# Mutational analysis of a nanobody against a YtkA-like domain-containing protein

The target is a YtkA-like domain-containing protein from Silvibacterium bohemicum.

Target sequence: MVNASLLLLAEALAMTACHRTRPIDDAGISIQQRITPQPPRVGPASVAIQLSDAAARPVEAVRITVEADMSHPGMSPVFAEARKEKPGDYLATLNLNMGGDWVVLTHVELPGGKKLERQMDLRGVASR

Starting nanobody, numbered sequentially along the chain: EVQLVESGGGLVQAGGSLRLSCVASGIISDGTPMAWYRQPPGNERDWVATIFRRRINYADSVKGRFTVSRDNAKNTLYLQMNSLEPEDTATYYCWDPFSSIWGQGTLVTVSS

Here is the predicted structure of the unmutated complex.
């Protein structure tokens, strides 16, 4: 059973190699992001952001702004500016000030003025 | 380092209009989120509105009456306040979400 999958693994390895390819937006830039802690809670949350091109080389941004919006209307958005940790790697600290559902929008501004966005949904942020 | 200076406050009758300005000492752009807050006498600061790129969010209490705009060439954020009510009496502040420093603000008094 597993060894029969090895002959398909030549094609599956090609599919596995495609799985290693990061999602690429219209600008040919991959934006990967992860939030800590998991699961998220009220309080500070770290958003790690990785930018790379189609050749997996690090990409430099002019500015990265992380915006968090609650699903409740009339509530203030929360913003954080990401700081470069090393080429292509950025870190922001969001202050999630209420429990519930949040939408996190990562706004990337590239040299030359191109702007990219990536959404991440945070469901059920726990109260303290 | 960016300094923010609010102006345009004053005394106005209920139902009237007033436009506040906030001049930044540094360069602002569409990628700079900016906000208006207000502090009613004896109360904590309340969020009024936020502008980021082309999107503006308003507190429910001011939606439909207040309008935010900015002029990046003048490094200026505006708050147009229409249909003013006595409950709008407050010191108004503009705010860079990454700033830890509040300015003096500009006082708006709405008489009944």
């Amino acid at each position: 059973m597993v060894n029969a999958s090895l002959l398909l693994l030549a094609e599956a390895l090609a599919m596995t190699a495609c799985h290693r390819t990061r999602p690429i937006d219209d600008a040919g830039i991959s934006i990967q992001q992860r939030i800590t802690p998991q699961p998220p809670r009220v309080g500070p949350a770290s958003v790690a952001i990785q930018l790379s091109d189609a050749a997996a080389r690090p990409v430099e941004a002019v500015r990265i702004t992380v915006e968090a919006d609650m699903s409740h209307p009339g509530m203030s958005p929360v913003f954080a500016e990401a700081r470069k940790e090393k080429p292509g790697d950025y870190l922001a600290t969001l202050n999630l000030n209420m429990g519930g559902d949040w939408v996190v929008l990562t706004h990337v501004e590239l040299p030359g003025g191109k702007k990219l966005e990536r959404q991440m949904d945070l469901r059920g942020v726990a109260s303290r | 380092e960016v300094q923010l200076v609010e102006s345009g406050g004053g005394l106005v009758q209920a139902g009237g209009s007033l436009r506040l300005s906030c001049v930044a000492s540094g360069i602002i752009s569409d990628g700079t989120p900016m906000a208006w807050y207000r502090q009613p006498p004896g109360n904590e600061r309340d969020w009024v509105a936020t502008i980021f790129r082309r999107r503006i969010n308003y507190a429910d209490s001011v939606k439909g009456r207040f309008t935010v705009s900015r002029d990046n060439a003048k490094n200026t954020l505006y708050l147009q306040m229409n249909s003013l009510e006595p409950e709008d009496t407050a010191t108004y502040y503009c705010w860079d979400p990454f700033s830890s420093i509040w300015g003096q603000g500009t006082l708006v008094t709405v008489s009944s």

All structures and effects on binding are computed rather than measured.

## Trial 1. F52R

For F52R, the predicted outcome is a large loss of affinity. The binder's Phe52, in CDR2, lies against target Thr65, Phe79 and His107, whereas the arginine variant cannot be placed reliably on the target. A flexible, charged side chain is probably a poor substitute for a flat ring here.

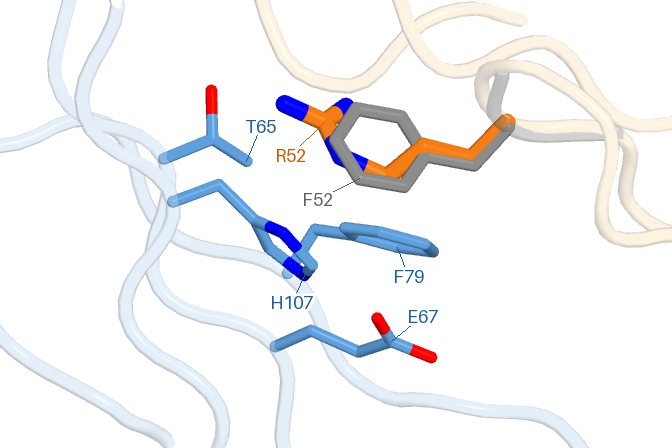
F52R overlaid on the earlier pose, with the old side chain in gray, the new one in orange, and target Thr65, Glu67, Phe79 and His107 in blue. Throughout, dashed lines are the polar contacts of just the one model drawn; a bond that most other predictions lack is treated as absent in the text.

## Trial 2. A59S

With A59S, modelled binding is essentially unaffected. Ala59 in CDR2 only grazes target Gly74, and serine forms no lasting contact, suggesting a peripheral position. Alanine is retained.

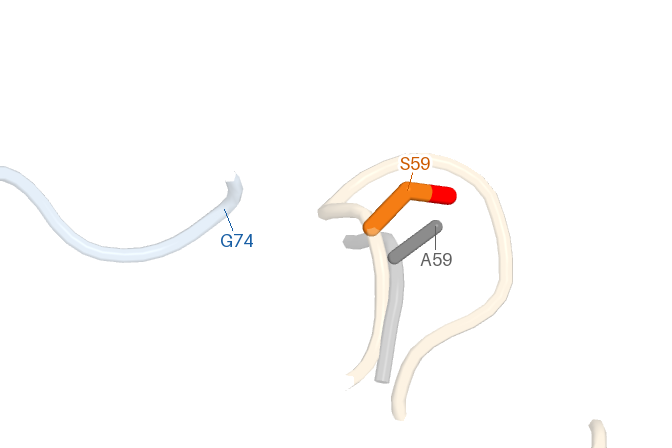
A59S beside target Gly74.

## Trial 3. F52Q

If F52Q is engineered into the binder, the target is expected to find it a far looser partner. The ring's contacts with target Thr65, Phe79 and His107 give way to an uncertain binding mode. Because glutamine is neutral, charge alone is unlikely to explain the arginine result, and Phe52 stays.

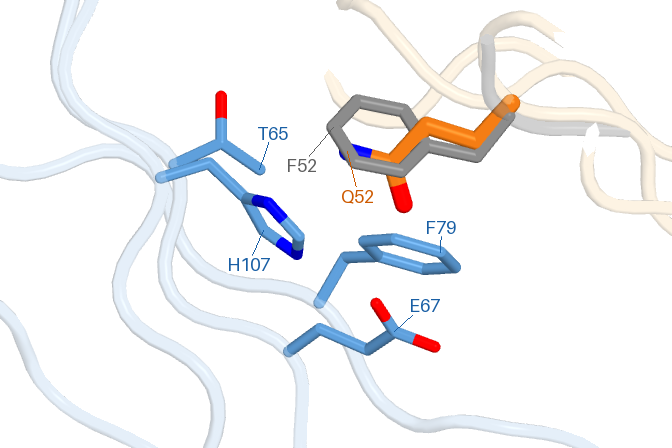
F52Q overlaid on the earlier pose, with target Thr65, Glu67, Phe79 and His107.

## Trial 4. N57F

The N57F variant is predicted to outperform the best design so far. Both side chains at this CDR2 position rest on target Pro77, which binder Thr50 now also reaches. Aromatic faces stack well against proline rings, so phenylalanine plausibly suits this target loop better than a polar amide does. N57F is carried forward.

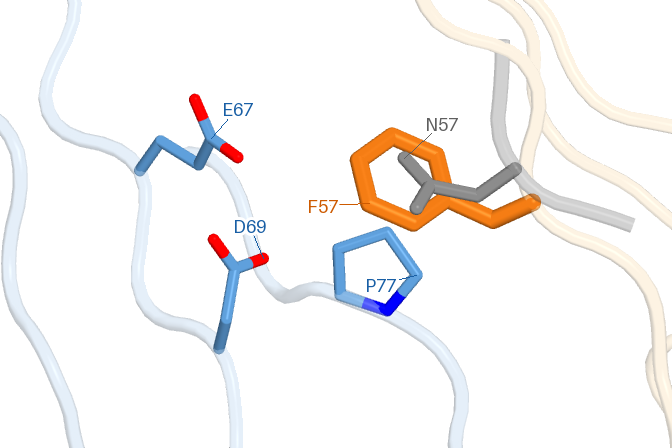
N57F with target Glu67, Asp69 and Pro77.

## Trial 5. F98L

Introduced into CDR3, F98L improves the computed affinity. Leucine keeps the same target partners: Thr65, Phe79, Ala80 and Glu81. Elsewhere, binder Arg55 gains a salt bridge to target Asp69, binder Pro97 meets target Phe79, and binder Arg53 no longer sits close to the like-charged target Lys115. The smaller hydrophobic side chain may let the interface settle more favorably, and F98L is kept.

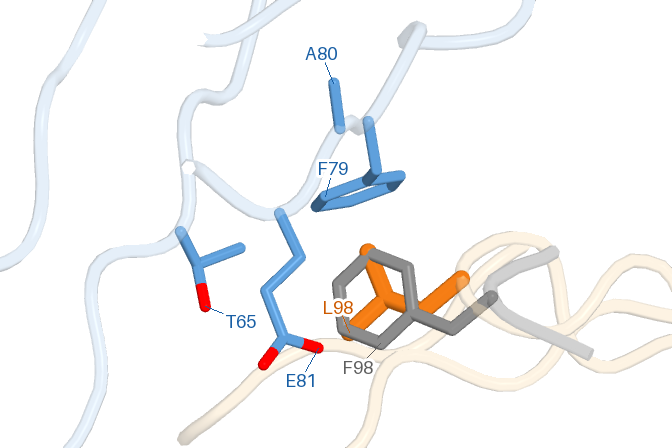
F98L with target Thr65, Phe79, Ala80 and Glu81.

## Trial 6. T32D and S99R

After T32D and S99R, the predicted affinity is higher. In CDR1, Thr32 only brushes target Arg63, whereas Asp32 forms a salt bridge with it. In CDR3, Ser99 has no stable partner, and Arg99 brings a positive charge near the same target arginine. The salt bridge is the more attractive chemistry, but neither mutation is tested alone, so the gain belongs to the pair. Both are carried forward.

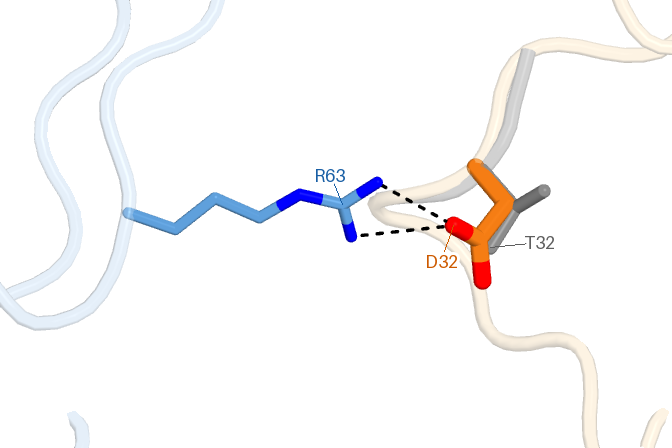
T32D beside target Arg63.

## Trial 7. F52Y

For F52Y, the prediction is little change in affinity. Tyrosine preserves the ring's contacts with target Glu67, Phe79 and His107. Binder Thr50 gains a hydrogen bond to target Ser76, while framework Trp47 loses contact with target Pro77. The site appears to tolerate an added hydroxyl without benefiting from it, and Phe52 remains.

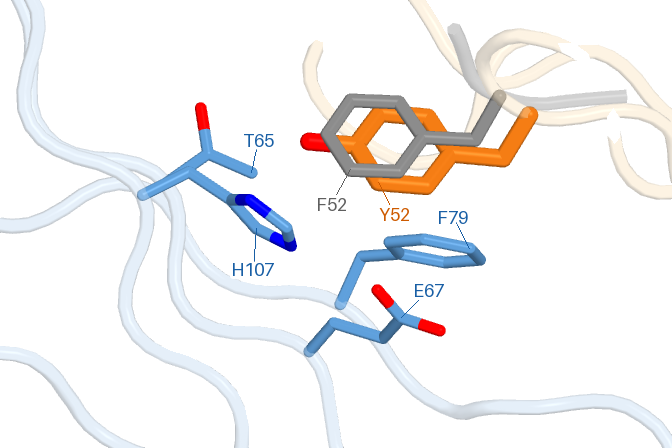
F52Y with target Thr65, Glu67, Phe79 and His107.

## Trial 8. R55N

In the case of R55N, computed binding is about the same. Arg55 in CDR2 forms salt bridges with target Glu67 and Asp69, while asparagine has no persistent contact. These bridges may contribute little overall, perhaps because pairing charges costs them favorable interactions with water. The mutation is not adopted.

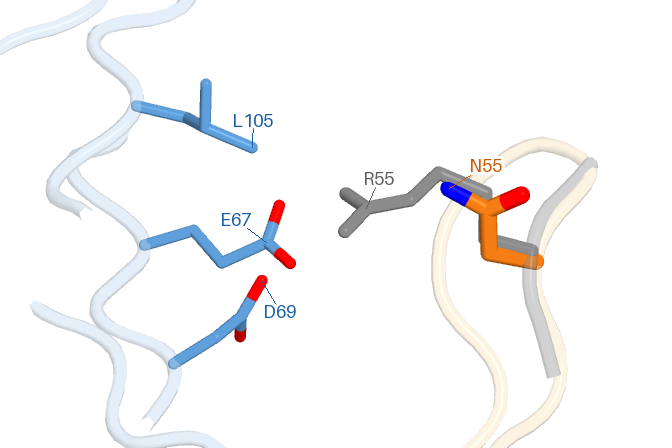
R55N with target Glu67, Asp69 and Leu105.

## Trial 9. P33E and F52D

With P33E and F52D built in, the binder is expected to be a much looser partner. Pro33 in CDR1 and Phe52 in CDR2 both lie against target Phe79, and no dependable complex emerges once they are replaced. Carboxylates probably suit this aromatic surface poorly, and Asp52 could also repel target Glu67. The two effects cannot be separated, and neither mutation is kept.

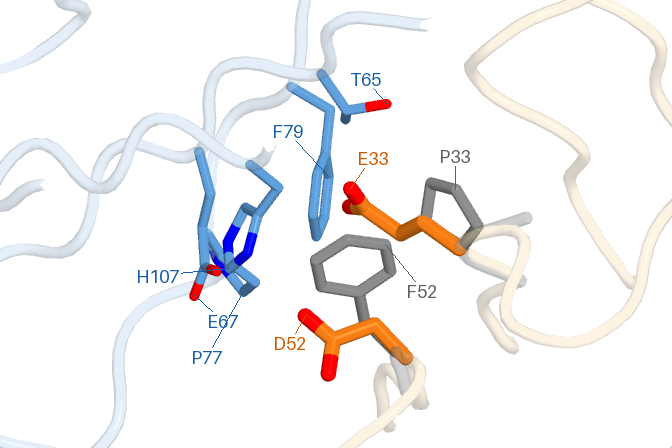
P33E and F52D overlaid on the earlier pose, with target Thr65, Glu67, Pro77, Phe79 and His107.

## Trial 10. F52W and F57L

Carrying F52W and F57L, the binder is predicted to fall far short of the best design so far. Trp52 keeps the phenylalanine's partners and adds target Thr65, and Leu57 still meets target Pro77. However, the backbone hydrogen bond from binder Gly31 to target Arg63 disappears, as does the contact of binder Trp47 with target Pro77. A bulkier ring may displace the binder, or leucine may cover the proline less well. Both mutations are dropped.

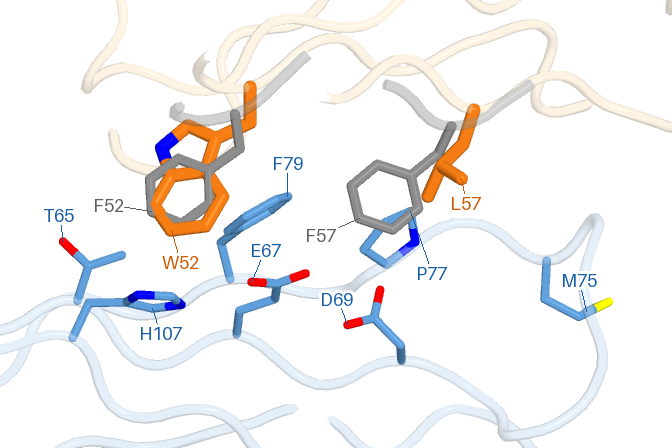
F52W and F57L with target Thr65, Glu67, Pro77, Phe79 and His107.

## Trial 11. P97Y and L98D

Introduced together into CDR3, P97Y and L98D compromise the modelled affinity. Tyr97 touches target Phe79 as proline does. Asp98 gives up leucine's contacts with target Thr65, Phe79 and Ala80 and retains only Glu81, whose negative charge it shares. Lost packing and repulsion are plausible causes, although a cost from the tyrosine cannot be excluded. The pair is set aside.

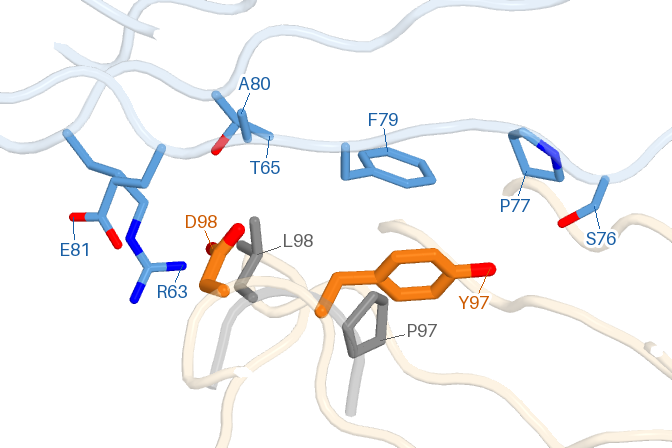
P97Y and L98D with target Arg63, Thr65, Phe79, Ala80 and Glu81.

## Trial 12. R55W

After R55W, the computed affinity is lower. Tryptophan trades the salt bridges to target Glu67 and Asp69 for glancing contacts with target His107 and Glu117, and binder Phe52 loses touch with Glu67. Since asparagine forfeits the same bridges without penalty, poorly accommodated bulk is the likelier cause. Arg55 stays.

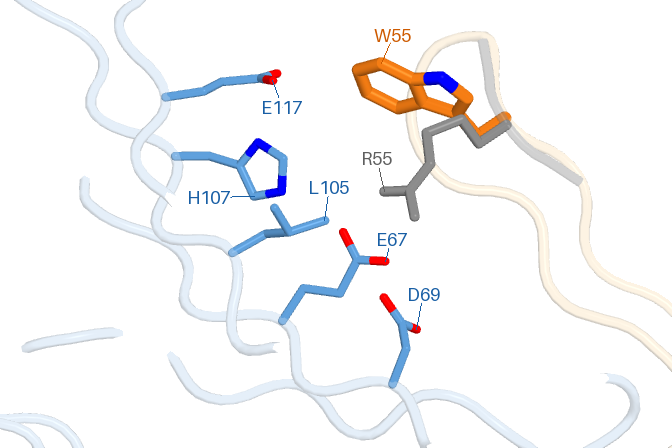
R55W with target Glu67, Asp69, Leu105, His107 and Glu117.

## Trial 13. F52L

For F52L, a large loss of affinity is predicted. Leucine still reaches target Glu67, Phe79 and His107, and binder Phe57 gains a contact with target Asp69, so the contacts do not explain the result. Given that tyrosine is tolerated, the site may need a flat aromatic face as well as hydrophobicity. Phe52 is retained.

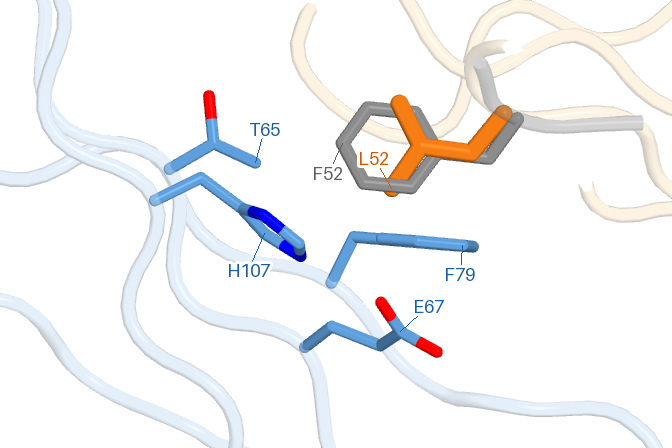
F52L with target Thr65, Glu67, Phe79 and His107.

## Trial 14. P97H

With P97H, predicted binding is largely unaffected. Histidine takes proline's place against target Phe79, suggesting some latitude at this CDR3 position. Binder Phe52 loses its contact with target Glu67, which therefore seems dispensable. The design keeps Pro97.

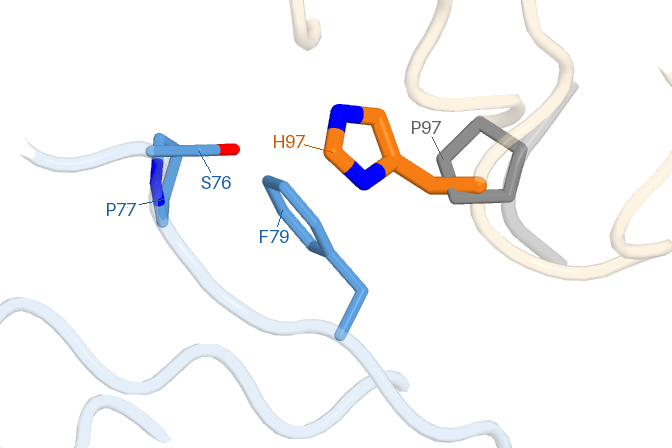
P97H with target Ser76, Pro77 and Phe79.

## Trial 15. F52I and R53K

If F52I and R53K are engineered into CDR2, the target is expected to find the binder a far weaker partner. Ile52 holds only target Phe79, losing Glu67 and His107. Lys53 keeps neither arginine's contact with target His107 nor its salt bridge to target Glu109, and the hydrogen bond from binder Gly31 to target Arg63 is lost too. The leucine result suggests that removing the ring could suffice, but the share of R53K is unknown. Neither is adopted.

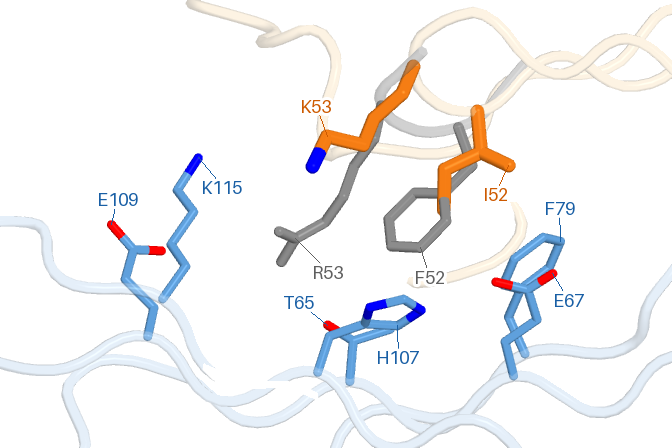
F52I and R53K with target Thr65, Glu67, Phe79, His107, Glu109 and Lys115.

## Trial 16. L98G

The L98G variant is predicted to underperform the best design so far by a wide margin. Binder Leu98 spans target Thr65, Phe79, Ala80 and Glu81, whereas glycine scarcely reaches Glu81. Binder Thr50 and Phe52 also lose target Pro77 and Glu67, respectively. Removing the side chain probably leaves a gap and may loosen CDR3, so Leu98 is kept.

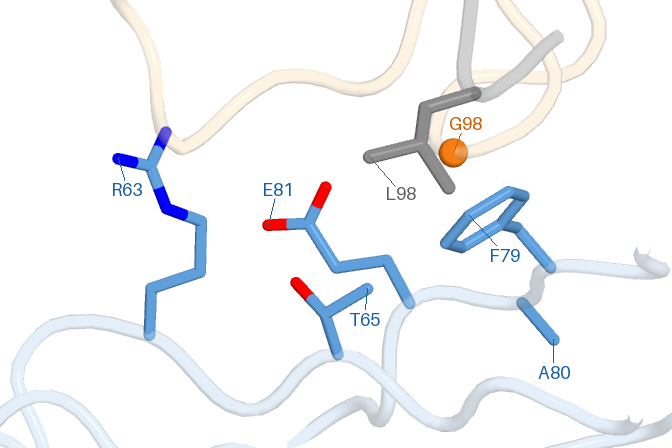
L98G with target Arg63, Thr65, Phe79, Ala80 and Glu81.

## The final design and the target's preferences

The best design overall is that of trial 6, which combines T32D, N57F, F98L and S99R. It is predicted to bind far better than the starting nanobody, and its interface is modelled with confidence.

Final sequence: EVQLVESGGGLVQAGGSLRLSCVASGIISDGDPMAWYRQPPGNERDWVATIFRRRIFYADSVKGRFTVSRDNAKNTLYLQMNSLEPEDTATYYCWDPLRSIWGQGTLVTVSS

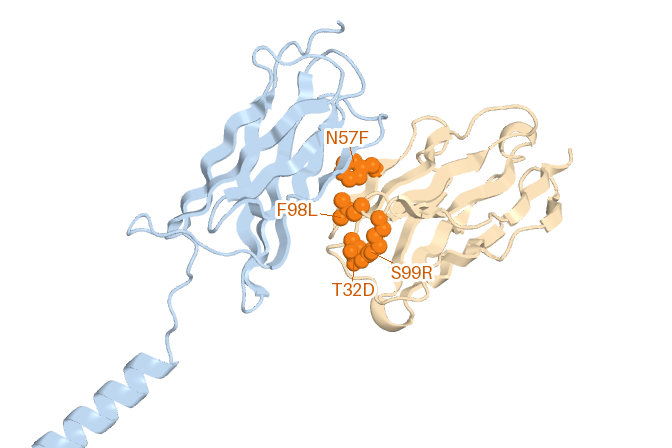
The final complex, with the target in pale blue, the binder in pale orange and the side chains that differ from the start as orange spheres.

The predictions favor a binder that surrounds target Phe79 with largely nonpolar side chains, here Pro33, Thr50, Phe52, Pro97 and Leu98. Position 52 is the most clearly constrained, with only phenylalanine and tyrosine faring well among the residues tried. At position 98, leucine is preferred to phenylalanine and strongly preferred to glycine. Phenylalanine at 57 suits target Pro77, beside the framework Trp47 that covers the target loop from Gly74 to Pro77.

Around this core, the favored design pairs binder Asp32 with target Arg63 and binder Arg53 with target Glu109, although neither pairing is tested in isolation and Asp32 arrives together with Arg99. The binder tolerates asparagine at 55, serine at 59 and histidine at 97. The predictions argue against non-aromatic residues at 52, tryptophan at 55 and glycine at 98. On the evidence of paired mutations only, they also disfavor tryptophan at 52 and acidic side chains facing target Phe79 or Glu81.